# Minibinder designs against a CENP-V/GFA domain-containing protein

Target, a CENP-V/GFA domain-containing protein: MDEIALPLEGTCRCGATRFRITAAPMMTAACHCTGCQRMSSSAFSLTAMVQAEGFELLQGEPVLGGLRNPELQHSFCPACLTWMFTRLPEHGMVNVRPTMFDDLSWFSPFIETWTKTKLPWAQTGATHGFEEFPPMERFGELMADYAQRRG

Starting minibinder: GKEKDILKAKYFDIMYYMYKMLKAYLNGDEKEYKKAEKKLDKAFEKVGDLAEELKKSVKIDKEKKTQSMTVEGKVFEVDVNKPYSFFRQLAKL

Modelled complex:
């Protein structure tokens, strides 16, 4: 039996925006880059990478924020300003903040990225670490390894 | 489920090395072309019995600078100008 129960719904802090995923994430990550630290007010951001066809907005009208970048469309609840997900249209992916999900019991970061700016005390438990991003040639094996280990 | 997602990961590798091989071909870089071809052969081996059908379906369009293969009746296209579109195409499965 699969560990993640789909569909899985999520919400911003105030409840005004709701969404769901209908496909298991292809990858989970923690990112230590300084942009993520600032946007999350945290040592790192957390990500569940989902194909866009497996992501559905149920309620609310998210607004763009964080940084003006058409390739990284950071989506916020307009009422409470929670950063909920980032759309990557060129990749056909939505990177969801997993702390938005109603059920978080399945989530742990499988990879961690930008460890070169990692705060020394920030332990994520990720299986793989990269000083910046994984090179593209590693993504297929990382996705396969993640798929085998999840669940 | 899990097995389908593992297969998608293998198709990602095939598309990635098709991209590398096509880019090397267009740049006239014989050393990189042979390196990518070897990696692509290994990526095809990982899909087992599907490999021969997929290899036979590969088509190159030099004018568009694209390469394609057919997976389960659906065309997957690699474009040297769109190196991250591979994720988007996995949704066809």
């Amino acid at each position: 039996m699969d560990e993640i129960a789909l569909p899985l719904e999520g919400t911003c802090r105030c409840g005004a925006t709701r969404f769901r995923i209908t496909a298991a994430p292809m990858m989970t990550a923690a990112c230590h880059c300084t942009g993520c630290q600032r946007m999350s007010s945290s040592a790192f951001s957390l990500t569940a990478m989902v194909q866009a066809e497996g992501f559905e907005l149920l309620q609310g009208e998210p607004v763009l924020g964080g940084l003006r970048n058409p390739e990284l469309q950071h989506s916020f609840c307009p009422a409470c300003l929670t950063w909920m997900f980032t759309r990557l249209p060129e990749h056909g992916m939505v990177n969801v903040r997993p702390t938005m999900f109603d059920d978080l019991s399945w989530f742990s970061p499988f990879i961690e990225t930008w460890t070169k700016t990692k705060l020394p005390w920030a332990q994520t438990g990720a299986t793989h670490g990269f000083e910046e991003f994984p090179p593209m040639e590693r993504f297929g094996e990382l996705m396969a390894d993640y798929a085998q280990r999840r669940g | 489920g899990k097995e389908k997602d593992i297969l998608k990961a293998k198709y990602f590798d095939i598309m990635y090395y098709m991209y590398k091989m096509l880019k090397a071909y267009l740049n006239g870089d014989e050393k990189e072309y042979k390196k990518a071809e070897k990696k692509l052969d290994k990526a095809f081996e990982k899909v087992g019995d599907l490999a021969e059908e997929l290899k036979k379906s590969v088509k190159i369009d030099k004018e568009k600078k694209t390469q394609s293969m057919t997976v389960e009746g659906k065309v997957f296209e690699v474009d040297v100008n769109k190196p991250y579109s591979f994720f988007r195409q996995l949704a066809k499965l």

Every structure here is computed, and every statement about binding is inferred from those structures, with nothing measured.

## Design 1

Changing binder arginine 88 to glutamate lowers predicted affinity. Arg88, in helix 4, hydrogen-bonds to the backbone of target Glu90 and His91 and rests against Gly92. The variant cannot be placed reliably on the target. Glutamate cannot donate a side-chain hydrogen bond as arginine does, and its charge may be unwelcome beside target Glu90. The starting design remains the current lead.

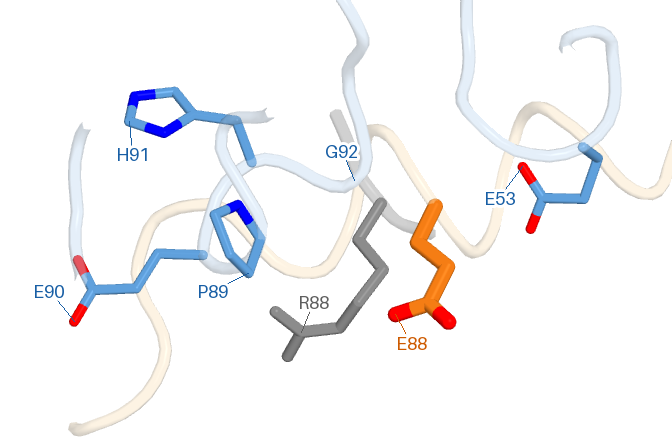
Arginine 88 to glutamate near target Glu90, His91 and Gly92, with the old side chain gray, the new one orange and target residues blue. The close-ups each come from a single predicted structure, whose polar contacts are dashed; the text follows the consensus of the predictions, so the two can differ.

## Design 2

With phenylalanine 12 to arginine and tyrosine 84 to arginine, the binder is predicted to bind much worse. Phe12, in helix 1, lies against target Met136, Phe139 and Met143, while the binder's loop residue Tyr84 contacts target His91. No dependable complex emerges. A charge in that hydrophobic patch is a plausible cause, though the replacements are not separated here.

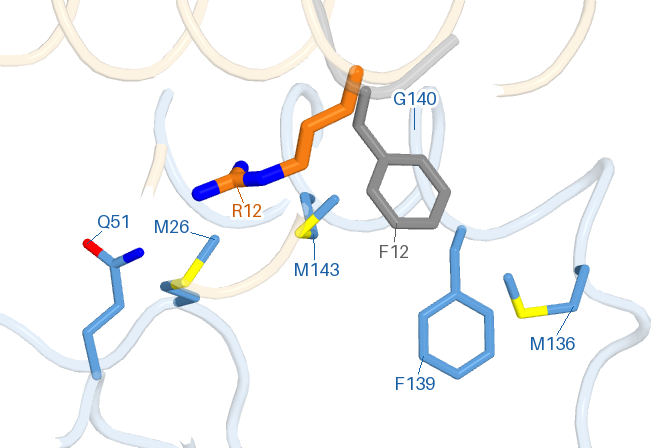
Phenylalanine 12 to arginine, overlaid on the earlier pose, near target Met136, Phe139 and Met143.

## Design 3

Lysine 8 to glutamine together with tyrosine 16 to glycine decreases predicted affinity. In the current lead, Lys8 hydrogen-bonds to target Gln51, and Tyr16 covers target Met136 and Glu137. The variant's position is uncertain. Glutamine may lack the reach of lysine, while glycine removes the ring and tends to loosen a helix.

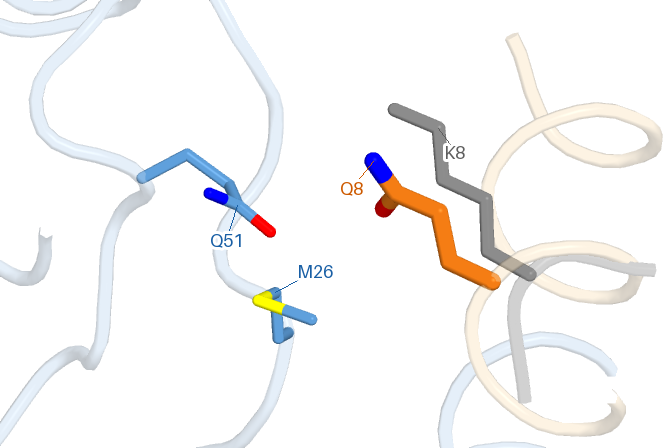
Lysine 8 to glutamine, shown with target Met26 and Gln51.

## Design 4

Tyrosine 84 to asparagine is predicted to be tolerated, with essentially no change in affinity. Like the tyrosine, Asn84 touches target His91, and it also meets and hydrogen-bonds to target Glu90. This loop position apparently does not need a ring, yet the added hydrogen bond brings no evident gain. The replacement is not carried forward.

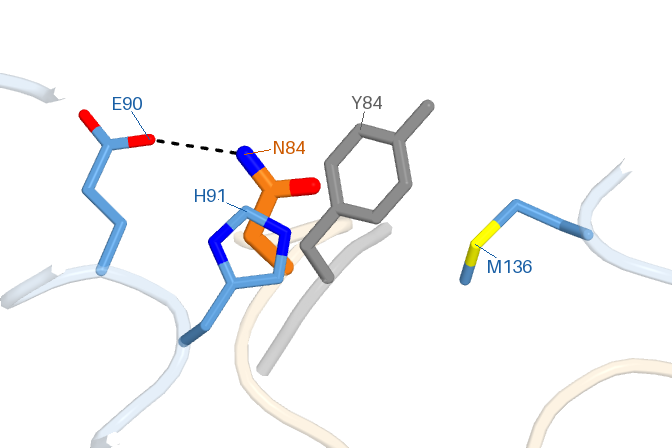
Tyrosine 84 to asparagine, shown with target Glu90, His91 and Met136.

## Design 5

Predicted affinity is far lower with phenylalanine 12 to methionine and tyrosine 84 to histidine. The model gives no trustworthy arrangement of the two proteins. Methionine is hydrophobic but offers no flat face to target Met136, Phe139 and Met143. Since binder position 84 accepts asparagine, suspicion falls more on position 12, although the histidine could contribute.

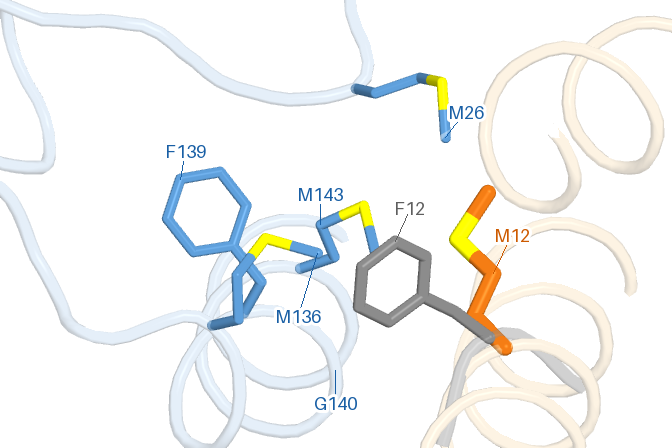
Phenylalanine 12 to methionine, superimposed on the earlier pose, beside target Met136, Phe139 and Met143.

## Design 6

This design combines lysine 2 to arginine, serine 85 to glutamate, phenylalanine 87 to leucine and arginine 88 to glutamine, and it is predicted to bind much worse. In the current lead, Lys2 lies along target Ala147 and Gln148, hydrogen-bonding to the latter's backbone. Binder Phe87 sits among target His91, Met93, Phe139 and Met143, and Ser85 grazes target Glu90.

The variant has no reliable binding mode. A smaller side chain at 87, an acid near target Glu90 and the loss of binder Arg88 could each matter.

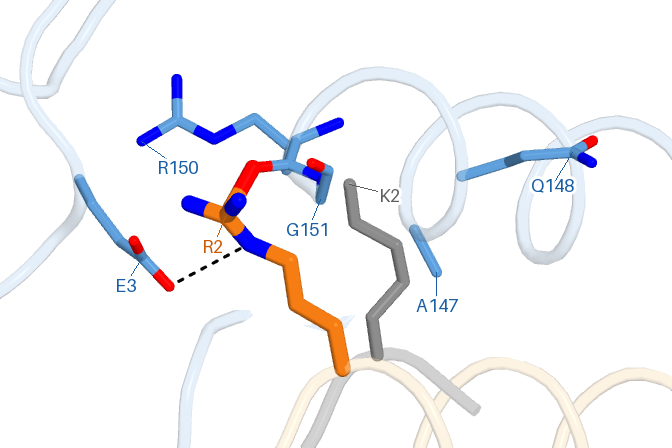
Lysine 2 to arginine, shown with target Ala147, Gln148 and Arg150.

## Design 7

Lysine 2 to isoleucine, isoleucine 6 to glutamine, phenylalanine 12 to methionine and tyrosine 16 to glutamate are together predicted to be very damaging. All lie on helix 1, where Lys2 and Ile6 meet target Gln148 and both rings meet target Met136. No convincing complex is modelled. Losing the rings and placing an acid near target Glu137 are plausible causes, but neither is isolated.

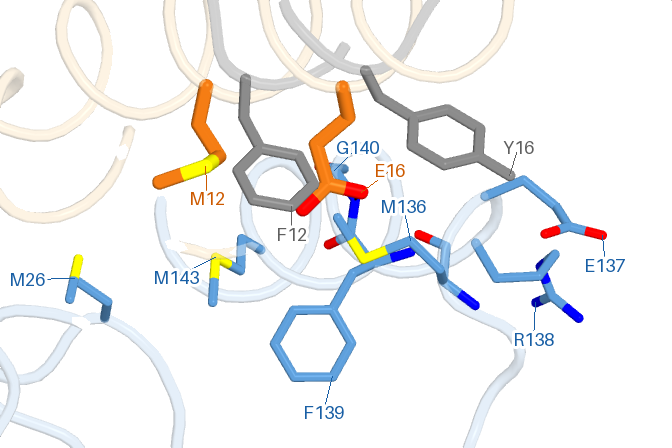
Phenylalanine 12 to methionine and tyrosine 16 to glutamate, near target Met136, Glu137, Phe139 and Met143.

## Design 8

Phenylalanine 12 to tyrosine greatly increases predicted affinity. The ring still lies against target Phe139 and Met143, now meets Gly140, and hydrogen-bonds to the backbone of Met136. Elsewhere, binder Pro83 gains contact with target Met136, and binder Asp13 leaves target Gly140.

Tyrosine seems to suit this site because it keeps the aromatic face while offering a hydroxyl to the target backbone at the edge of the patch. This design becomes the current lead.

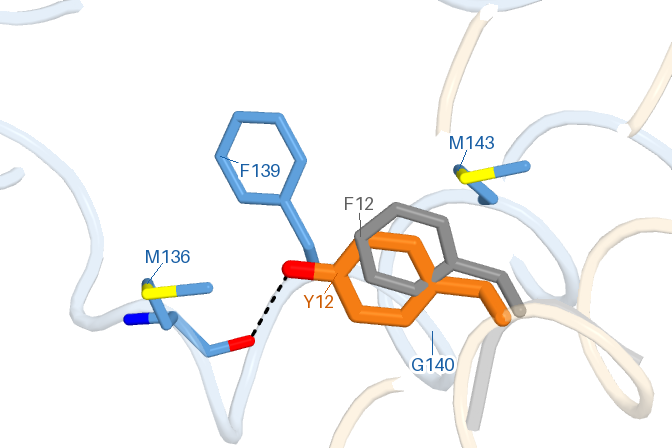
Phenylalanine 12 to tyrosine, among target Met136, Phe139, Gly140 and Met143.

## Design 9

The binder is predicted to bind far worse with glycine 1 to aspartate and tyrosine 12 to arginine. Gly1 only brushes target Arg150, whereas Tyr12 occupies the hydrophobic patch around target Phe139 and Met143. The variant finds no dependable placement. As in design 2, exchanging the ring for a charged chain is the likelier cause, though it again comes with another replacement.

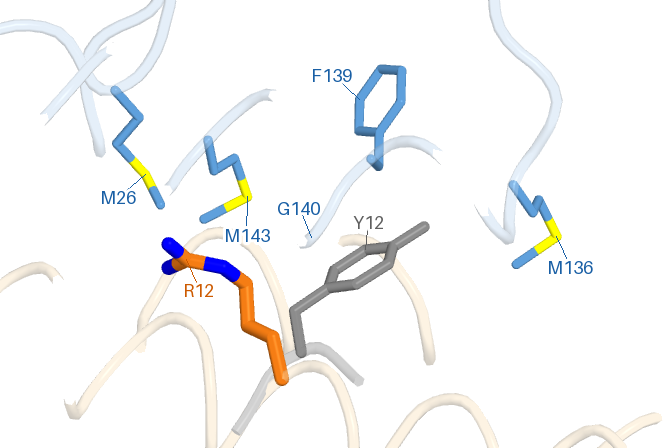
Tyrosine 12 to arginine, overlaid on the earlier pose, near target Met136, Phe139, Gly140 and Met143.

## Design 10

Alanine 91 to glycine leaves predicted affinity about the same. Ala91, in helix 4, touches target Glu53, while glycine only skims Gln51 and Glu53. Binder Pro83 also loses contact with target Met136. Neither lost contact appears important, and design 8 stays the current lead.

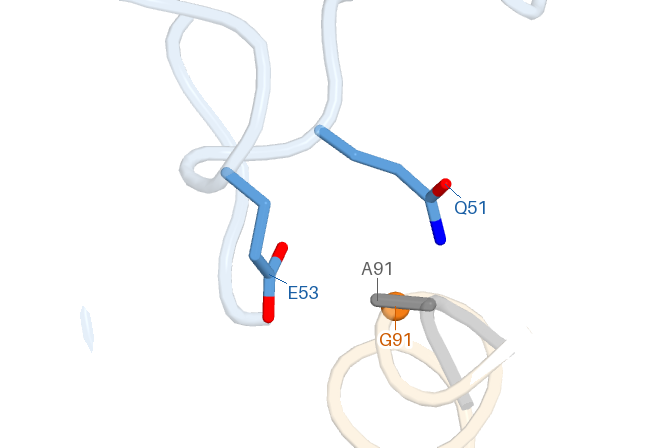
Alanine 91 to glycine, beside target Gln51 and Glu53.

## Design 11

With tyrosine 17 to arginine, lysine 82 to glutamine, proline 83 to lysine and alanine 91 to glycine, predicted affinity is higher. In the binder's loop, Gln82 takes over the contact with target Met136 from position 83, where lysine makes no lasting contact. Binder Ser85 gains a hydrogen bond to target His91, and Tyr84 withdraws from target His91 and Met136. Arg17 and Gly91 remain at the margins.

Binder Tyr12 loses its hydrogen bond, so that bond is apparently not essential. The rearranged loop may account for the gain, but no single replacement can be credited. All four are carried into the current lead.

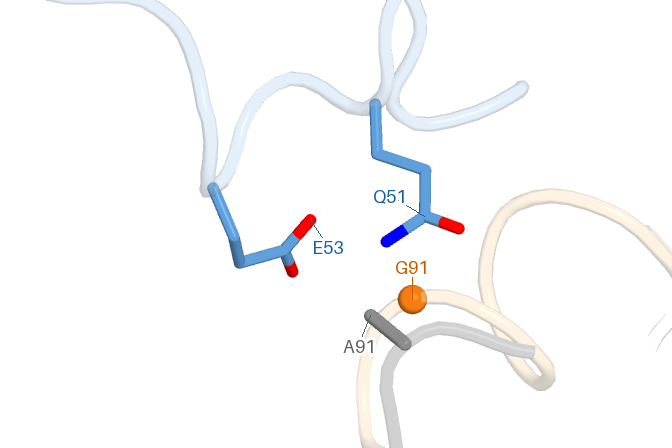
Alanine 91 to glycine, shown with target Gln51 and Glu53.

## Design 12

Predicted affinity decreases sharply with glycine 1 to arginine, lysine 2 to arginine, aspartate 5 to phenylalanine and phenylalanine 86 to proline. In the current lead, Asp5 forms a salt bridge with target Arg150, and Phe86 rests on target Met136. The variant cannot be positioned with confidence. It removes the acid, adds positive charge near target Arg150 and puts a proline in helix 4, any of which could hurt.

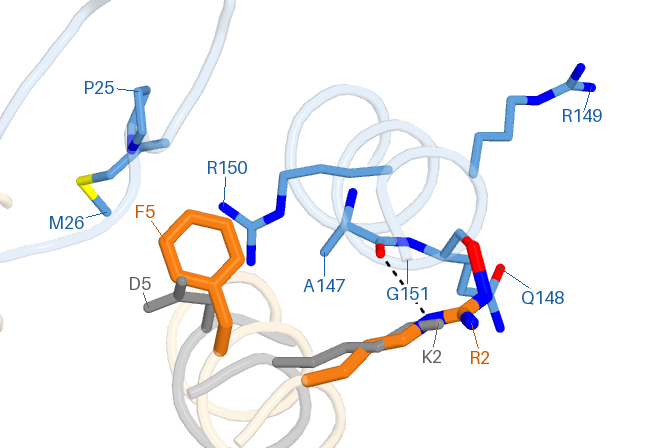
Lysine 2 to arginine and aspartate 5 to phenylalanine, near target Met26, Ala147, Gln148 and Arg150.

## Design 13

Aspartate 5 to glutamate, tyrosine 12 to phenylalanine, arginine 17 to tyrosine and glutamine 82 to lysine give a much lower predicted affinity. Glu5 keeps the charge but loses the salt bridge to target Arg150, suggesting that length matters. Binder Phe12 still fills its patch, Tyr17 stays marginal, and Lys82 lets go of target Met136.

Other binder contacts shift too: Ser85 loses its bond to target His91, and Phe87 trades target Met93 for Met136. The result agrees with the preference for tyrosine in design 8, but the causes cannot be separated.

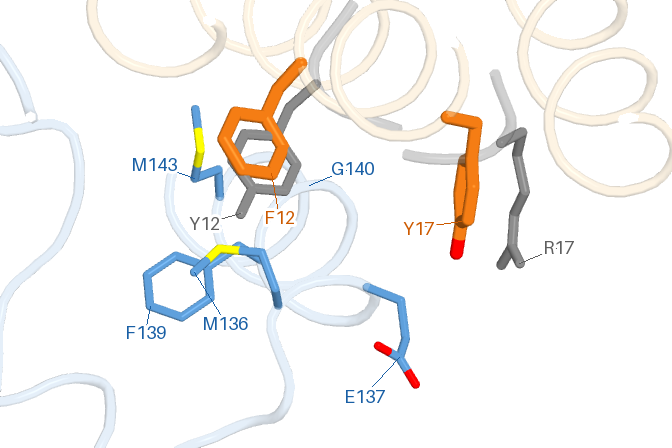
Tyrosine 12 to phenylalanine and arginine 17 to tyrosine, near target Met136, Glu137, Phe139 and Met143.

## Design 14

Serine 57 to glycine with phenylalanine 87 to methionine is predicted to be advantageous. Binder position 57, in helix 3, has no steady contact with the target before or after. Met87 keeps target Met93 and Met143, gives up His91 and Phe139, and reaches Met26 and Gln51, with a backbone hydrogen bond to Gln51. Binder Asp5 also gains target Met26, while Ser85 loses its bond to target His91.

A flexible hydrophobic chain may fit this methionine-lined site better than a ring, although an indirect effect of Gly57 is not excluded. Both replacements enter the current lead.

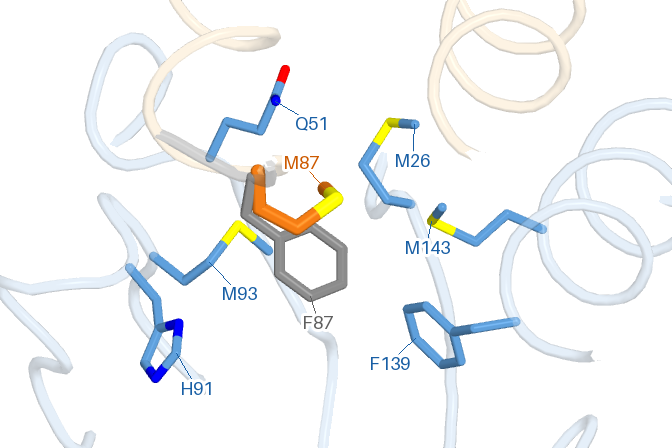
Phenylalanine 87 to methionine, among target Met26, Gln51, Met93 and Met143.

## Design 15

Tyrosine 16 to lysine paired with arginine 88 to alanine is predicted to bind far worse. Tyr16 covers target Met136 and Glu137, and Arg88 runs along target Glu90, His91 and Gly92. No reliable complex is obtained. Lysine could in principle pair with target Glu137, but that possibility does not appear to offset the combined loss of the ring and the arginine.

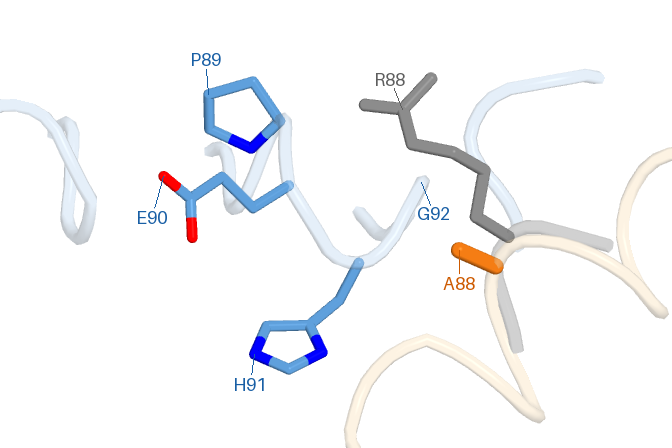
Arginine 88 to alanine, superimposed on the earlier pose, beside target Glu90, His91 and Gly92.

## Design 16

Serine 85 to alanine is predicted to be strongly damaging. Ser85 only lightly touches target Glu90 and His91, and alanine makes no steady contact. Binder Gln82 and Phe86 lose target Met136, and binder Asp5 loses target Met26. In exchange, binder Lys83 meets target Met136, Tyr84 meets target Glu90, and Arg17 hydrogen-bonds to the backbone of target Glu137.

The serine's own contacts do not explain so large an effect. Its hydroxyl may help shape the turn into helix 4, a common role for serine.

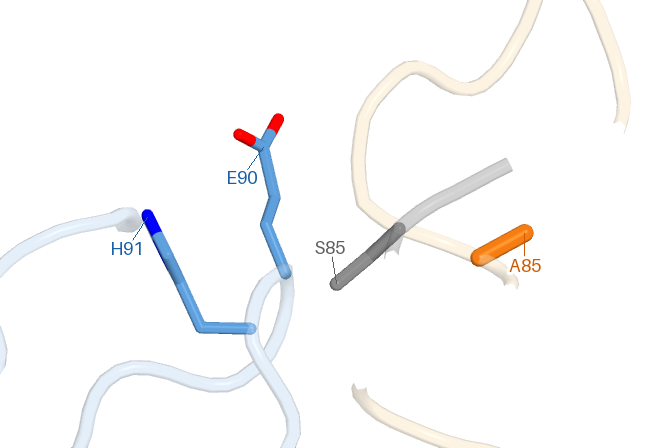
Serine 85 to alanine, near target Glu90 and His91.

## Design 17

With lysine 8 to asparagine, alanine 9 to glycine, phenylalanine 86 to leucine and arginine 88 to leucine, predicted affinity is much lower. In the current lead, Lys8 touches target Met26 and hydrogen-bonds to Gln51, while Ala9 nestles against target Met143 and Ala144. The variant's placement is unresolved. Shortening these side chains, and losing Phe86 at target Met136 and Arg88 at target Glu90, may weaken both contacting helices at once.

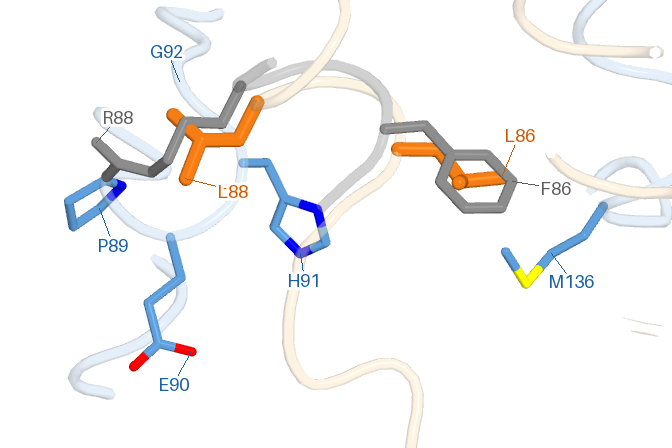
Arginine 88 to leucine and phenylalanine 86 to leucine, near target Glu90, His91, Gly92 and Met136.

## The overall best design

Design 14 is the best overall, with a confidently modelled interface and a much higher predicted affinity than the starting design. It carries Tyr12, Arg17, Gly57, Gln82, Lys83, Met87 and Gly91.

Its sequence: GKEKDILKAKYYDIMYRMYKMLKAYLNGDEKEYKKAEKKLDKAFEKVGDLAEELKKGVKIDKEKKTQSMTVEGKVFEVDVNQKYSFMRQLGKL

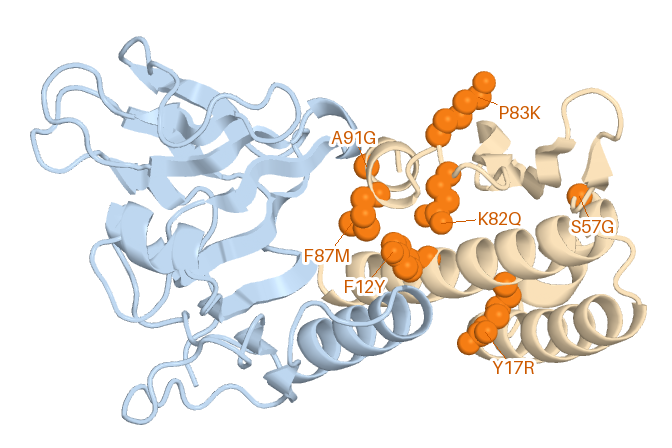
The whole final complex, with the target pale blue, the binder pale orange and side chains that differ from the start as orange spheres.

## What this target wants from a binder

The predictions favor hydrophobic coverage of target Met26, Met93, Met136, Phe139 and Met143 by binder helices 1 and 4. The clearest preference is an aromatic ring at binder position 12, with tyrosine well ahead of phenylalanine. Methionine appears to suit position 87. The best design also keeps Tyr16 and Phe86 against target Met136, and a small Ala9 against target Met143 and Ala144, though none of these is tested alone.

Around this core, the predictions favor binder Arg88 beside target Glu90 and His91, and Ser85 just before helix 4. Evidence is less direct for binder Asp5 pairing with target Arg150, Lys8 reaching target Gln51, Lys2 and Ile6 meeting target Gln148, and Gln82 touching target Met136. Binder positions 84 and 91 accept the smaller residues tried singly there.

The predictions argue against glutamate at binder position 88 and alanine at 85. They also disfavor every design that removes the ring at 12 or 16, or the arginine at 88, although most of those designs contain other replacements too.